# Nanobody variants against human collagen XXI

The target was a domain of the human collagen alpha-1(XXI) chain, an extracellular matrix protein.

Target sequence: GFDILLGLDVNKKVKKRIQLSPKKIKGYEVTSKVDLSELTSNVFPEGLPPSYVFVSTQRFKVKKIWDLWRILTIDGRPQIAVTLNGVDKILLFTTTSVINGSQVVTFANPQVKTLFDEGWHQIRLLVTEQDVTLYIDDQQIENKPLHPVLGILINGQTQIGKYSGKEETVQFDVQKLRIYCDP

Starting nanobody sequence: EVQLVESGGGVVQPGGSLRLSCAASGFTFSQTNLWWYRQAAGIERELIAAIYSTGQTVYVDSVKGRFTISRDNSENTMYLQMNSLRAEDTGLYYCARNEYKHVPFSEETYDVWGQGTLVTVSS

The predicted pose of the binder on its target:
């Protein structure tokens, strides 16, 4: 698996920690002054397989549209993105597509609104060659089909915690941000 | 008002060098990724290099080792140093700030471009 927090040097870039007392789980308080960006070739030197699991544990107060995780092309366009739309309280998953280069899957099930209650939540996206399944706090929410994917280009940036389409960092808290390649 | 203004183009012989400048105004330069593109006659505009707000740089294969992108955040200026120029480097060179809006059912972009500066490599 890949630890995206480790891959972006979050432990060096984010000074403020969150101690969750009973379990000694350590989290990071990401402020708007931190830049959590790294060249994709340094984080995913062999790219990503077509099937993988994305897992994150976060809390946030942001009411705007932001990318929890994104992999951009060299010219700054999303190839992969997990987007939290605080305006509509929905989750968007962007990935590659043979048809138009990219595709966007919208998760608008009412249960998705719980992500926006300012509490800690786990997001799990199970990505296969045929579909993507969203889990929130270990509950399966929705399964949606995917068009066949392309591999990613690794010549751009991998980032976490950015407003959609912009380079400004979102203020949020994060405990876990990982990719598992053997689902 | 967001503006990008390119300068430094001209006529050079093969093997020569030029340095292009991109002066920026109207946005927080130090927090922005920036790009150089070029366009030869009859061809779509092509990306050649990027410099990210982190200071990291990337290049397409055709210019790697010959071109160097840099930025001076105190002067709000990006540069492209072009060495070992070839005839196929002839074209109109643009700097750009690329942005996108990720909303349901929309692929809108908010790119900002300069007017371009002409580079001609001829013997």
């Amino acid at each position: 698996g890949f630890d995206i927090l480790l891959g972006l040097d979050v432990n060096k870039k984010v000074k403020k920690r969150i101690q969750l007392s009973p379990k000694k789980i350590k989290g990071y308080e990401v402020t708007s002054k931190v830049d959590l960006s790294e060249l994709t070739s340094n984080v995913f030197p062999e790219g990503l397989p077509p099937s993988y699991v994305f897992v994150s544990t976060q809390r946030f107060k942001v009411k705007k549209i932001w990318d929890l995780w994104r992999i951009l092309t060299i010219d700054g366009r999303p190839q992969i993105a997990v987007t939290l739309n605080g305006v509509d309280k929905i989750l968007l998953f962007t990935t590659t597509s043979v048809i138009n280069g990219s595709q966007v899957v919208t998760f608008a099930n009412p249960q998705v609104k719980t992500l926006f209650d300012e509490g800690w939540h786990q997001i799990r996206l199970l990505v296969t060659e045929q579909d993507v399944t969203l889990y929130i706090d270990d509950q399966q929410i929705e399964n949606k089909p995917l068009h066949p994917v392309l591999g990613i280009l690794i010549n751009g940036q991998t980032q976490i915690g950015k407003y959609s389409g912009k380079e400004e960092t979102v203020q949020f808290d994060v405990q876990k941000l990982r990719i598992y390649c053997d689902p | 008002e967001v503006q990008l203004v390119e300068s430094g183009g001209g006529v050079v012989q093969p093997g020569g060098s030029l340095r292009l400048s991109c002066a920026a105004s109207g946005f927080t330069f130090s927090q922005t990724n920036l790009w150089w593109y070029r366009q030869a006659a009859g061809i779509e505009r092509e990306l050649i290099a990027a410099i990210y707000s982190t200071g990291q740089t990337v290049y397409v294969d055709s210019v790697k080792g010959r071109f160097t992108i840099s930025r001076d955040n105190s002067e709000n200026t990006m540069y492209l140093q072009m060495n070992s120029l070839r005839a196929e480097d002839t074209g109109l060179y643009y700097c750009a700030r690329n942005e996108y809006k990720h909303v349901p059912f929309s692929e809108e972009t908010y790119d900002v471009w300069g007017q371009g500066t002409l580079v001609t490599v001829s013997s």

The site combined strand residues, including Leu39, Asp67, Arg70 and Leu92, with loops around Ile74 to Pro78 and Ser164 to Glu168. Numbering is sequential along each chain and follows no antibody scheme. All structures and binding outcomes here were computed, not measured.

## 1. W35T/H102V

In the starting nanobody, Trp35 of CDR1 hydrogen-bonded to the backbone of target Ile74 and lay against Asp75 and Gly76. His102 of CDR3 hydrogen-bonded to target Thr83 and Thr94 and touched Leu92.

The W35T/H102V substitutions were about neutral for predicted affinity, so the start remained the running best. Thr35 made no lasting contact, Val102 kept only target Leu92, and binder Asn98 lost its bond to the target Asp75 backbone. The lost hydrogen bonds may have been worth little, or one substitution may have offset the other.

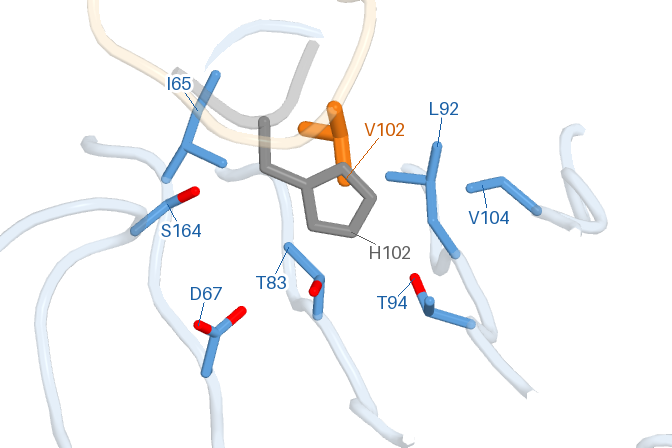
H102V is shown with the old side chain in gray, the new one in orange, and target residues including Thr83, Leu92 and Thr94 in blue. These views use one predicted model apiece and draw its polar contacts as dashes; the discussion ignores those that don't recur across predictions.

## 2. Y100S/H102V

Tyr100 of CDR3 hydrogen-bonded to target Asp67 and Arg70 and rested on Pro78 and Gly165. It became serine, while binder His102 again became valine.

For the binder carrying Y100S/H102V, predicted association was strongly disfavored relative to the running best. No reliable bound arrangement emerged. Since Val102 had appeared in a neutral variant, losing the tyrosine's ring and reach was the likelier cause, although it was not isolated here.

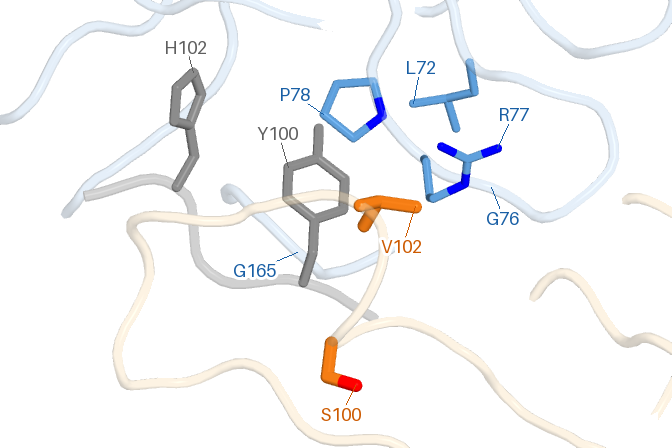
Y100S/H102V is shown near target Leu72, Arg77, Pro78 and Gly165, with the old binder overlaid on the new pose.

## 3. W35H/H102I

Binder Trp35, on the target's Ile74 loop, became histidine. Binder His102, bonded to target Thr83 and Thr94, became isoleucine.

The W35H/H102I change seemed to help predicted binding greatly, and this variant became the running best. His35 touched target Asp75, while Ile102 sat against target Leu92 and Val104 and hydrogen-bonded through its backbone to Ser164. Binder Tyr37 gained a hydrogen bond to target Asp75, and binder Phe105 engaged target Thr106. A branched hydrocarbon plausibly suited the nonpolar leucine and valine, but this comparison could not divide the credit between the substitutions.

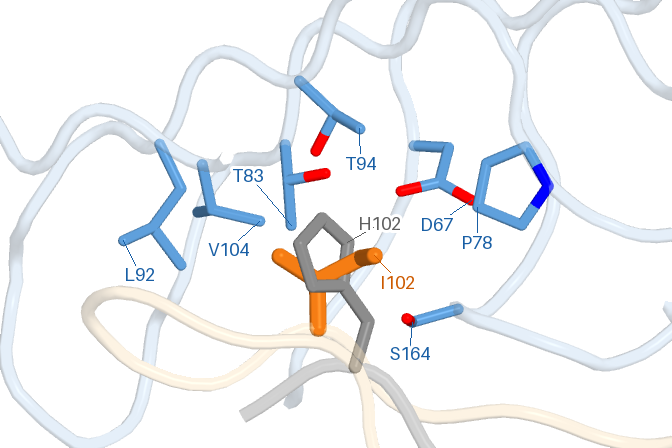
H102I is shown among target Thr83, Leu92, Thr94, Val104 and Ser164.

## 4. Y100D

In the running best, Tyr100 hydrogen-bonded to target Asp67 and Arg70, nestled among Arg70, Leu72, Pro78 and Gly165, and shared a backbone hydrogen bond with Gly165.

Y100D was predicted to give a much worse binder and was dropped. The complex could not be modelled with confidence. Aspartate probably could not fill the ring's space, and its charge may have repelled target Asp67. Like the serine variant, this suggested that a short polar side chain was insufficient here.

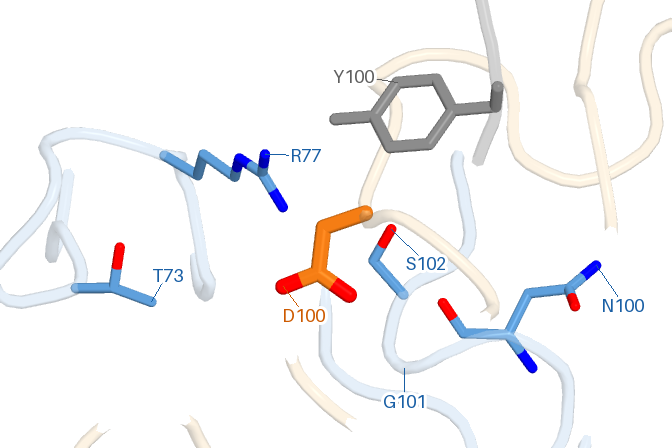
Y100D is shown near target Thr73, Arg77 and Ser102, with the old binder superimposed on the new pose.

## 5. Q56F/V58S

In CDR2, Gln56 hydrogen-bonded to target Glu38 and leaned on Leu39, while Val58 touched target Ile74.

With Q56F/V58S, predicted binding went down sharply, and neither substitution was kept. The binder's placement was too uncertain to assign contacts. Phenylalanine cannot supply glutamine's hydrogen bond, and serine offers little nonpolar surface to an isoleucine, so either could have been responsible.

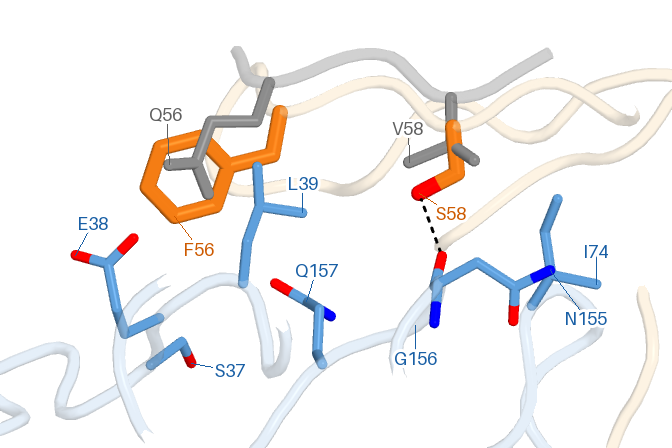
Q56F/V58S is shown beside target Glu38, Leu39 and Ile74.

## 6. Q56F/F105E

The same replacement of binder Gln56 was paired with one at Phe105 of CDR3, which lay against target Thr106 and bonded to it through its own backbone.

The Q56F/F105E substitutions greatly reduced predicted affinity, leaving the running best unchanged. Again there was no dependable model of the complex. Suspicion fell on Phe56, shared with the previous variant, but both variants also removed a nonpolar contact elsewhere.

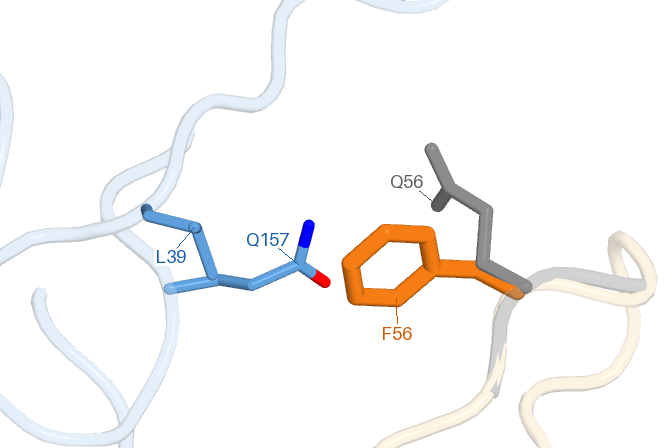
Q56F is shown near target Leu39 and Gln157, with the old binder overlaid on the new pose.

## 7. Q56H/E107Y

Binder Gln56, beside target Glu38 and Leu39, became histidine. Glu107 of CDR3, which touched target Pro78, became tyrosine.

For the binder carrying Q56H/E107Y, computed association was favored, making it the new running best. His56 kept target Leu39 without the Glu38 bond, and Tyr107 spread over target Arg77, Pro78 and Ser102. Binder Ile102 lost its bond to target Ser164, and binder Phe105 left target Thr106. Aromatic rings pack well against proline and arginine, which may have outweighed those losses, though neither substitution was tested alone.

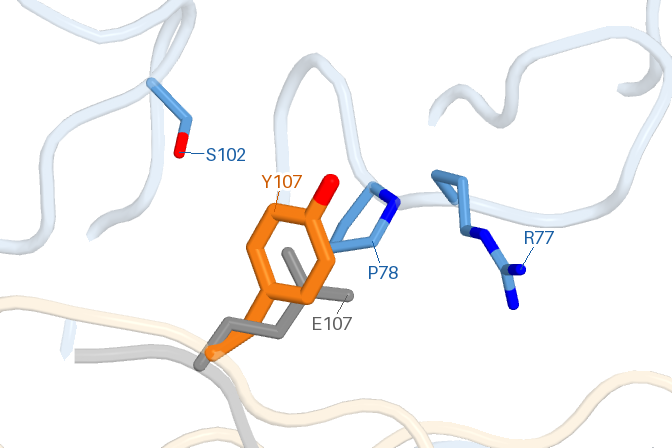
E107Y is shown with target Arg77, Pro78 and Ser102.

## 8. T32F

Thr32 of CDR1, which had no persistent contact with the target, became phenylalanine.

The T32F change seemed to do little to predicted binding and was not carried forward. Phe32 reached target Glu167 and Glu168, and binder Tyr52 gained target Gly156. However, binder Asn33 lost its packing against target Glu167, as did binder Ile102 against target Leu92. A wholly nonpolar ring may have gained little beside acidic side chains.

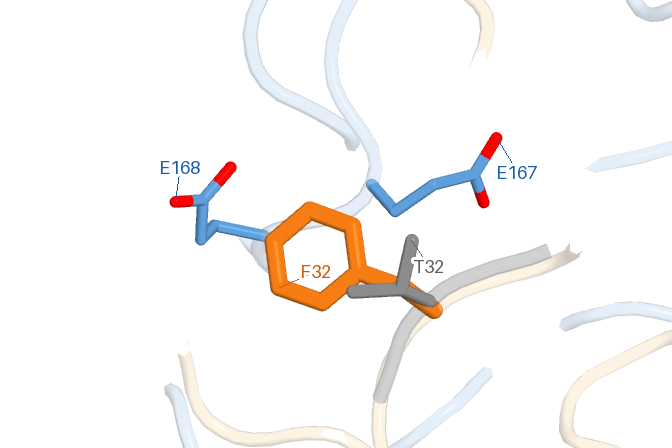
T32F is shown next to target Glu167 and Glu168.

## 9. Q31S/N33S/T54A

In CDR1, Gln31 only grazed target Glu167, whereas Asn33 touched and hydrogen-bonded to it. Thr54 of CDR2 rested on target Ser37.

Q31S/N33S/T54A was computed to be a roughly neutral change, and the running best stood. Ser31 remained peripheral, Ser33 bonded to target Glu167 through both side chain and backbone, and Ala54 just brushed target Asp35. Binder His56 gained a bond to target Glu38, and binder Tyr52 met target Gly156. Smaller residues appeared tolerable as a set, perhaps because the link to Glu167 survived.

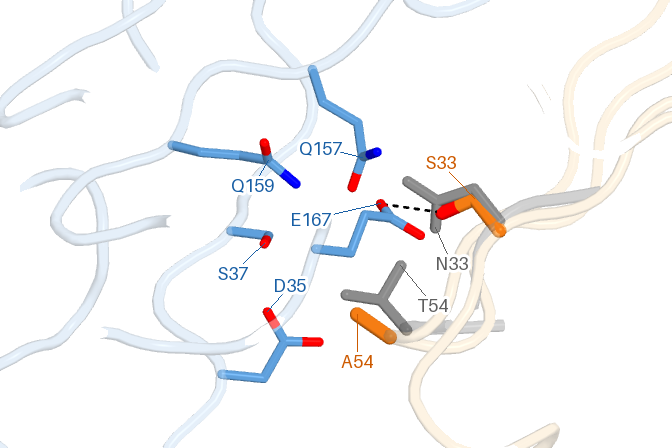
N33S/T54A is shown with target Asp35, Ser37, Gln157 and Glu167.

## 10. I102H

Binder Ile102, which lay against target Leu92 and Val104, was returned to histidine.

With I102H, predicted binding went down, so isoleucine stayed. His102 touched target Thr83, Leu92 and Val104 and hydrogen-bonded to Thr94 and Ser164. Binder Tyr100 gained target Ser164 but lost its Arg70 bond and Leu72 contact, and binder Tyr107 lost target Ser102. The new bonds probably did not repay the cost of burying a polar ring and disturbing Tyr100. This single substitution supported a contribution from isoleucine in variant 3.

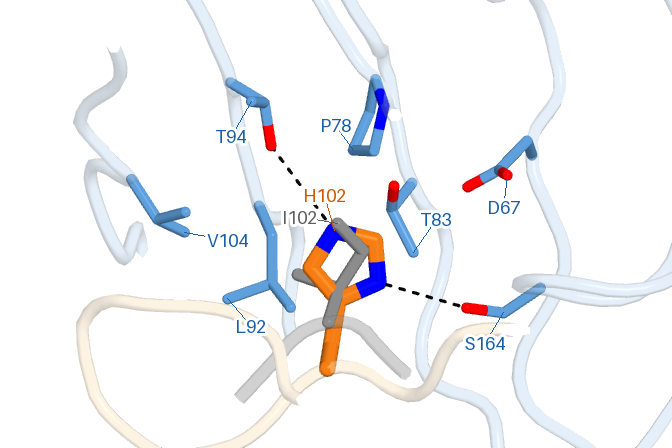
I102H is shown among target Thr83, Leu92, Thr94, Val104 and Ser164.

## 11. I102N

The same binder isoleucine, on target Leu92 and Val104, became asparagine.

The I102N substitution greatly reduced predicted affinity and was discarded. No trustworthy bound pose was obtained. The two side chains are broadly similar in size, so the likely problem was a polar amide facing a nonpolar patch.

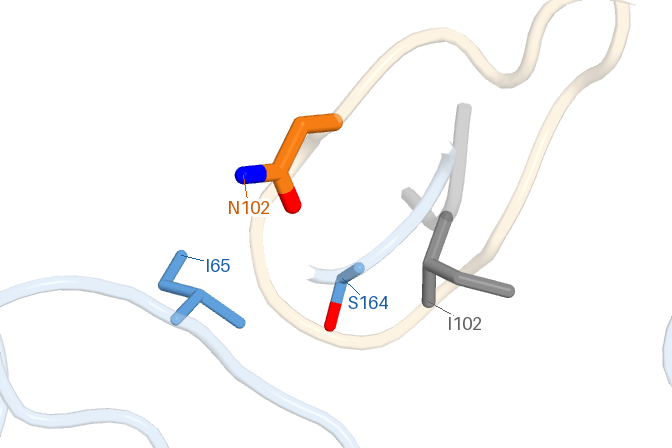
I102N is shown near target Ile65 and Ser164, with the old binder superimposed on the new pose.

## 12. T32W

Binder Thr32, still without a stable partner on the target, became tryptophan.

For the binder carrying T32W, predicted association was favored, and it became the running best. Trp32 lay along target Lys166, Glu167 and Glu168 and hydrogen-bonded to Glu168. Binder Glu99 gained packing against target Lys166, while binder Asn33 lost packing against target Glu167. Tryptophan offers a broader ring than phenylalanine and an NH donor, which probably explained their different outcomes beside this charged loop.

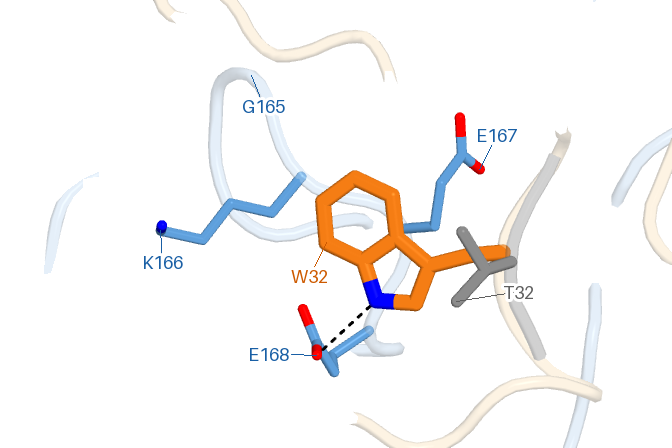
T32W is shown beside target Lys166, Glu167 and Glu168.

## 13. H35T/I102W

At this stage, binder His35 hydrogen-bonded to the backbone of target Ile74 and touched Asp75, while binder Ile102 contacted target Val104.

H35T/I102W was predicted to give a far weaker binder and was set aside. The model was too uncertain to reveal new contacts. Because Thr35 had appeared in a neutral variant, crowding by Trp102 was a plausible cause, although losing His35 could also have mattered.

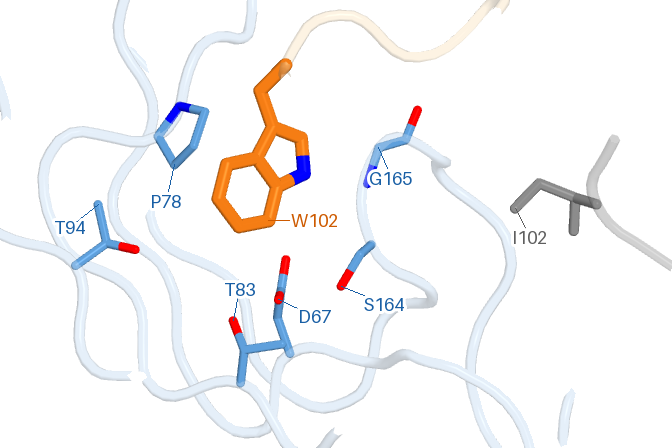
I102W is shown near target Asp67, Pro78, Thr83 and Thr94, with the old binder overlaid on the new pose.

## 14. N33R/Y52E

Binder Asn33 hydrogen-bonded to target Gln157 and Glu167. Tyr52 of CDR2 covered target Leu39, Gly156 and Gln157 and bonded to the Ile74 backbone.

N33R/Y52E came out as a worse binder in the prediction and was not kept. Arg33 bonded to target Gln157 and formed a salt bridge with Glu167, but Glu52 retained only the contact with target Gln157. Binder Ile102 gained target Pro78, binder Phe105 lost a backbone bond to target Val104, and binder Arg97 came near the similarly charged target Lys166. Lost tyrosine packing and that repulsion may have outweighed the salt bridge.

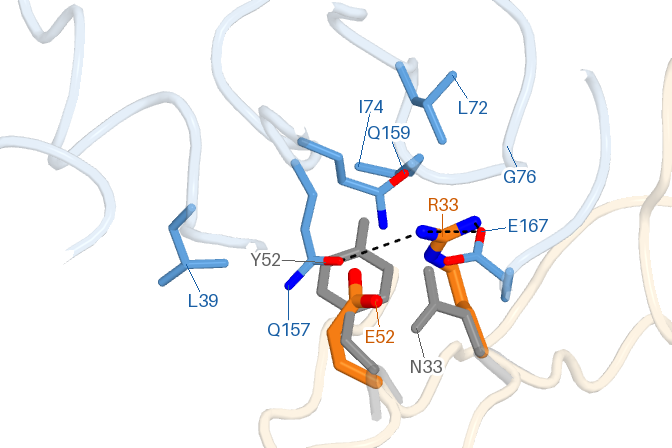
N33R/Y52E is shown with target Leu39, Ile74, Gln157 and Glu167.

## The overall best design

Variant 12 ranked highest. It carried T32W/W35H/Q56H/H102I/E107Y, had a confidently modelled interface, and was predicted to bind far better than the start.

Final sequence: EVQLVESGGGVVQPGGSLRLSCAASGFTFSQWNLHWYRQAAGIERELIAAIYSTGHTVYVDSVKGRFTISRDNSENTMYLQMNSLRAEDTGLYYCARNEYKIVPFSYETYDVWGQGTLVTVSS

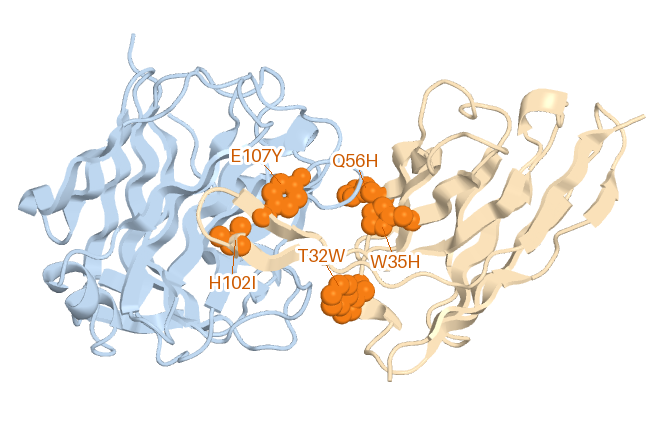
The whole final complex is shown with the target in pale blue, the binder in pale orange, and side chains that differ from the start as orange spheres.

## What the target wanted from a binder

The predictions favored an interface built around CDR3. Binder Tyr100 combined ring packing with hydrogen bonds to target Asp67 and Arg70, and binder position 102 did best with medium-sized, nonpolar isoleucine beside target Val104. In CDR1, position 32 benefited from tryptophan, a broad ring able to donate a hydrogen bond to target Glu168. Binder His35, His56 and Tyr107 were favored only as parts of paired substitutions.

Binder Tyr52 and Val58 supported the modelled interface around target Leu39 and Ile74, while binder Glu99 and Asp111 formed salt bridges with target Lys166 and Arg77, respectively. Binder positions 31, 33 and 54 jointly tolerated smaller residues.

The predictions argued against short polar side chains at binder position 100 and against histidine or asparagine at 102. Less certainly, because they came in pairs, they disfavored Trp102, Phe56 and polar replacements for Tyr52, Val58 or Phe105. Extra hydrogen bonds or a salt bridge did not raise predicted affinity in variants that also gave up established tyrosine contacts.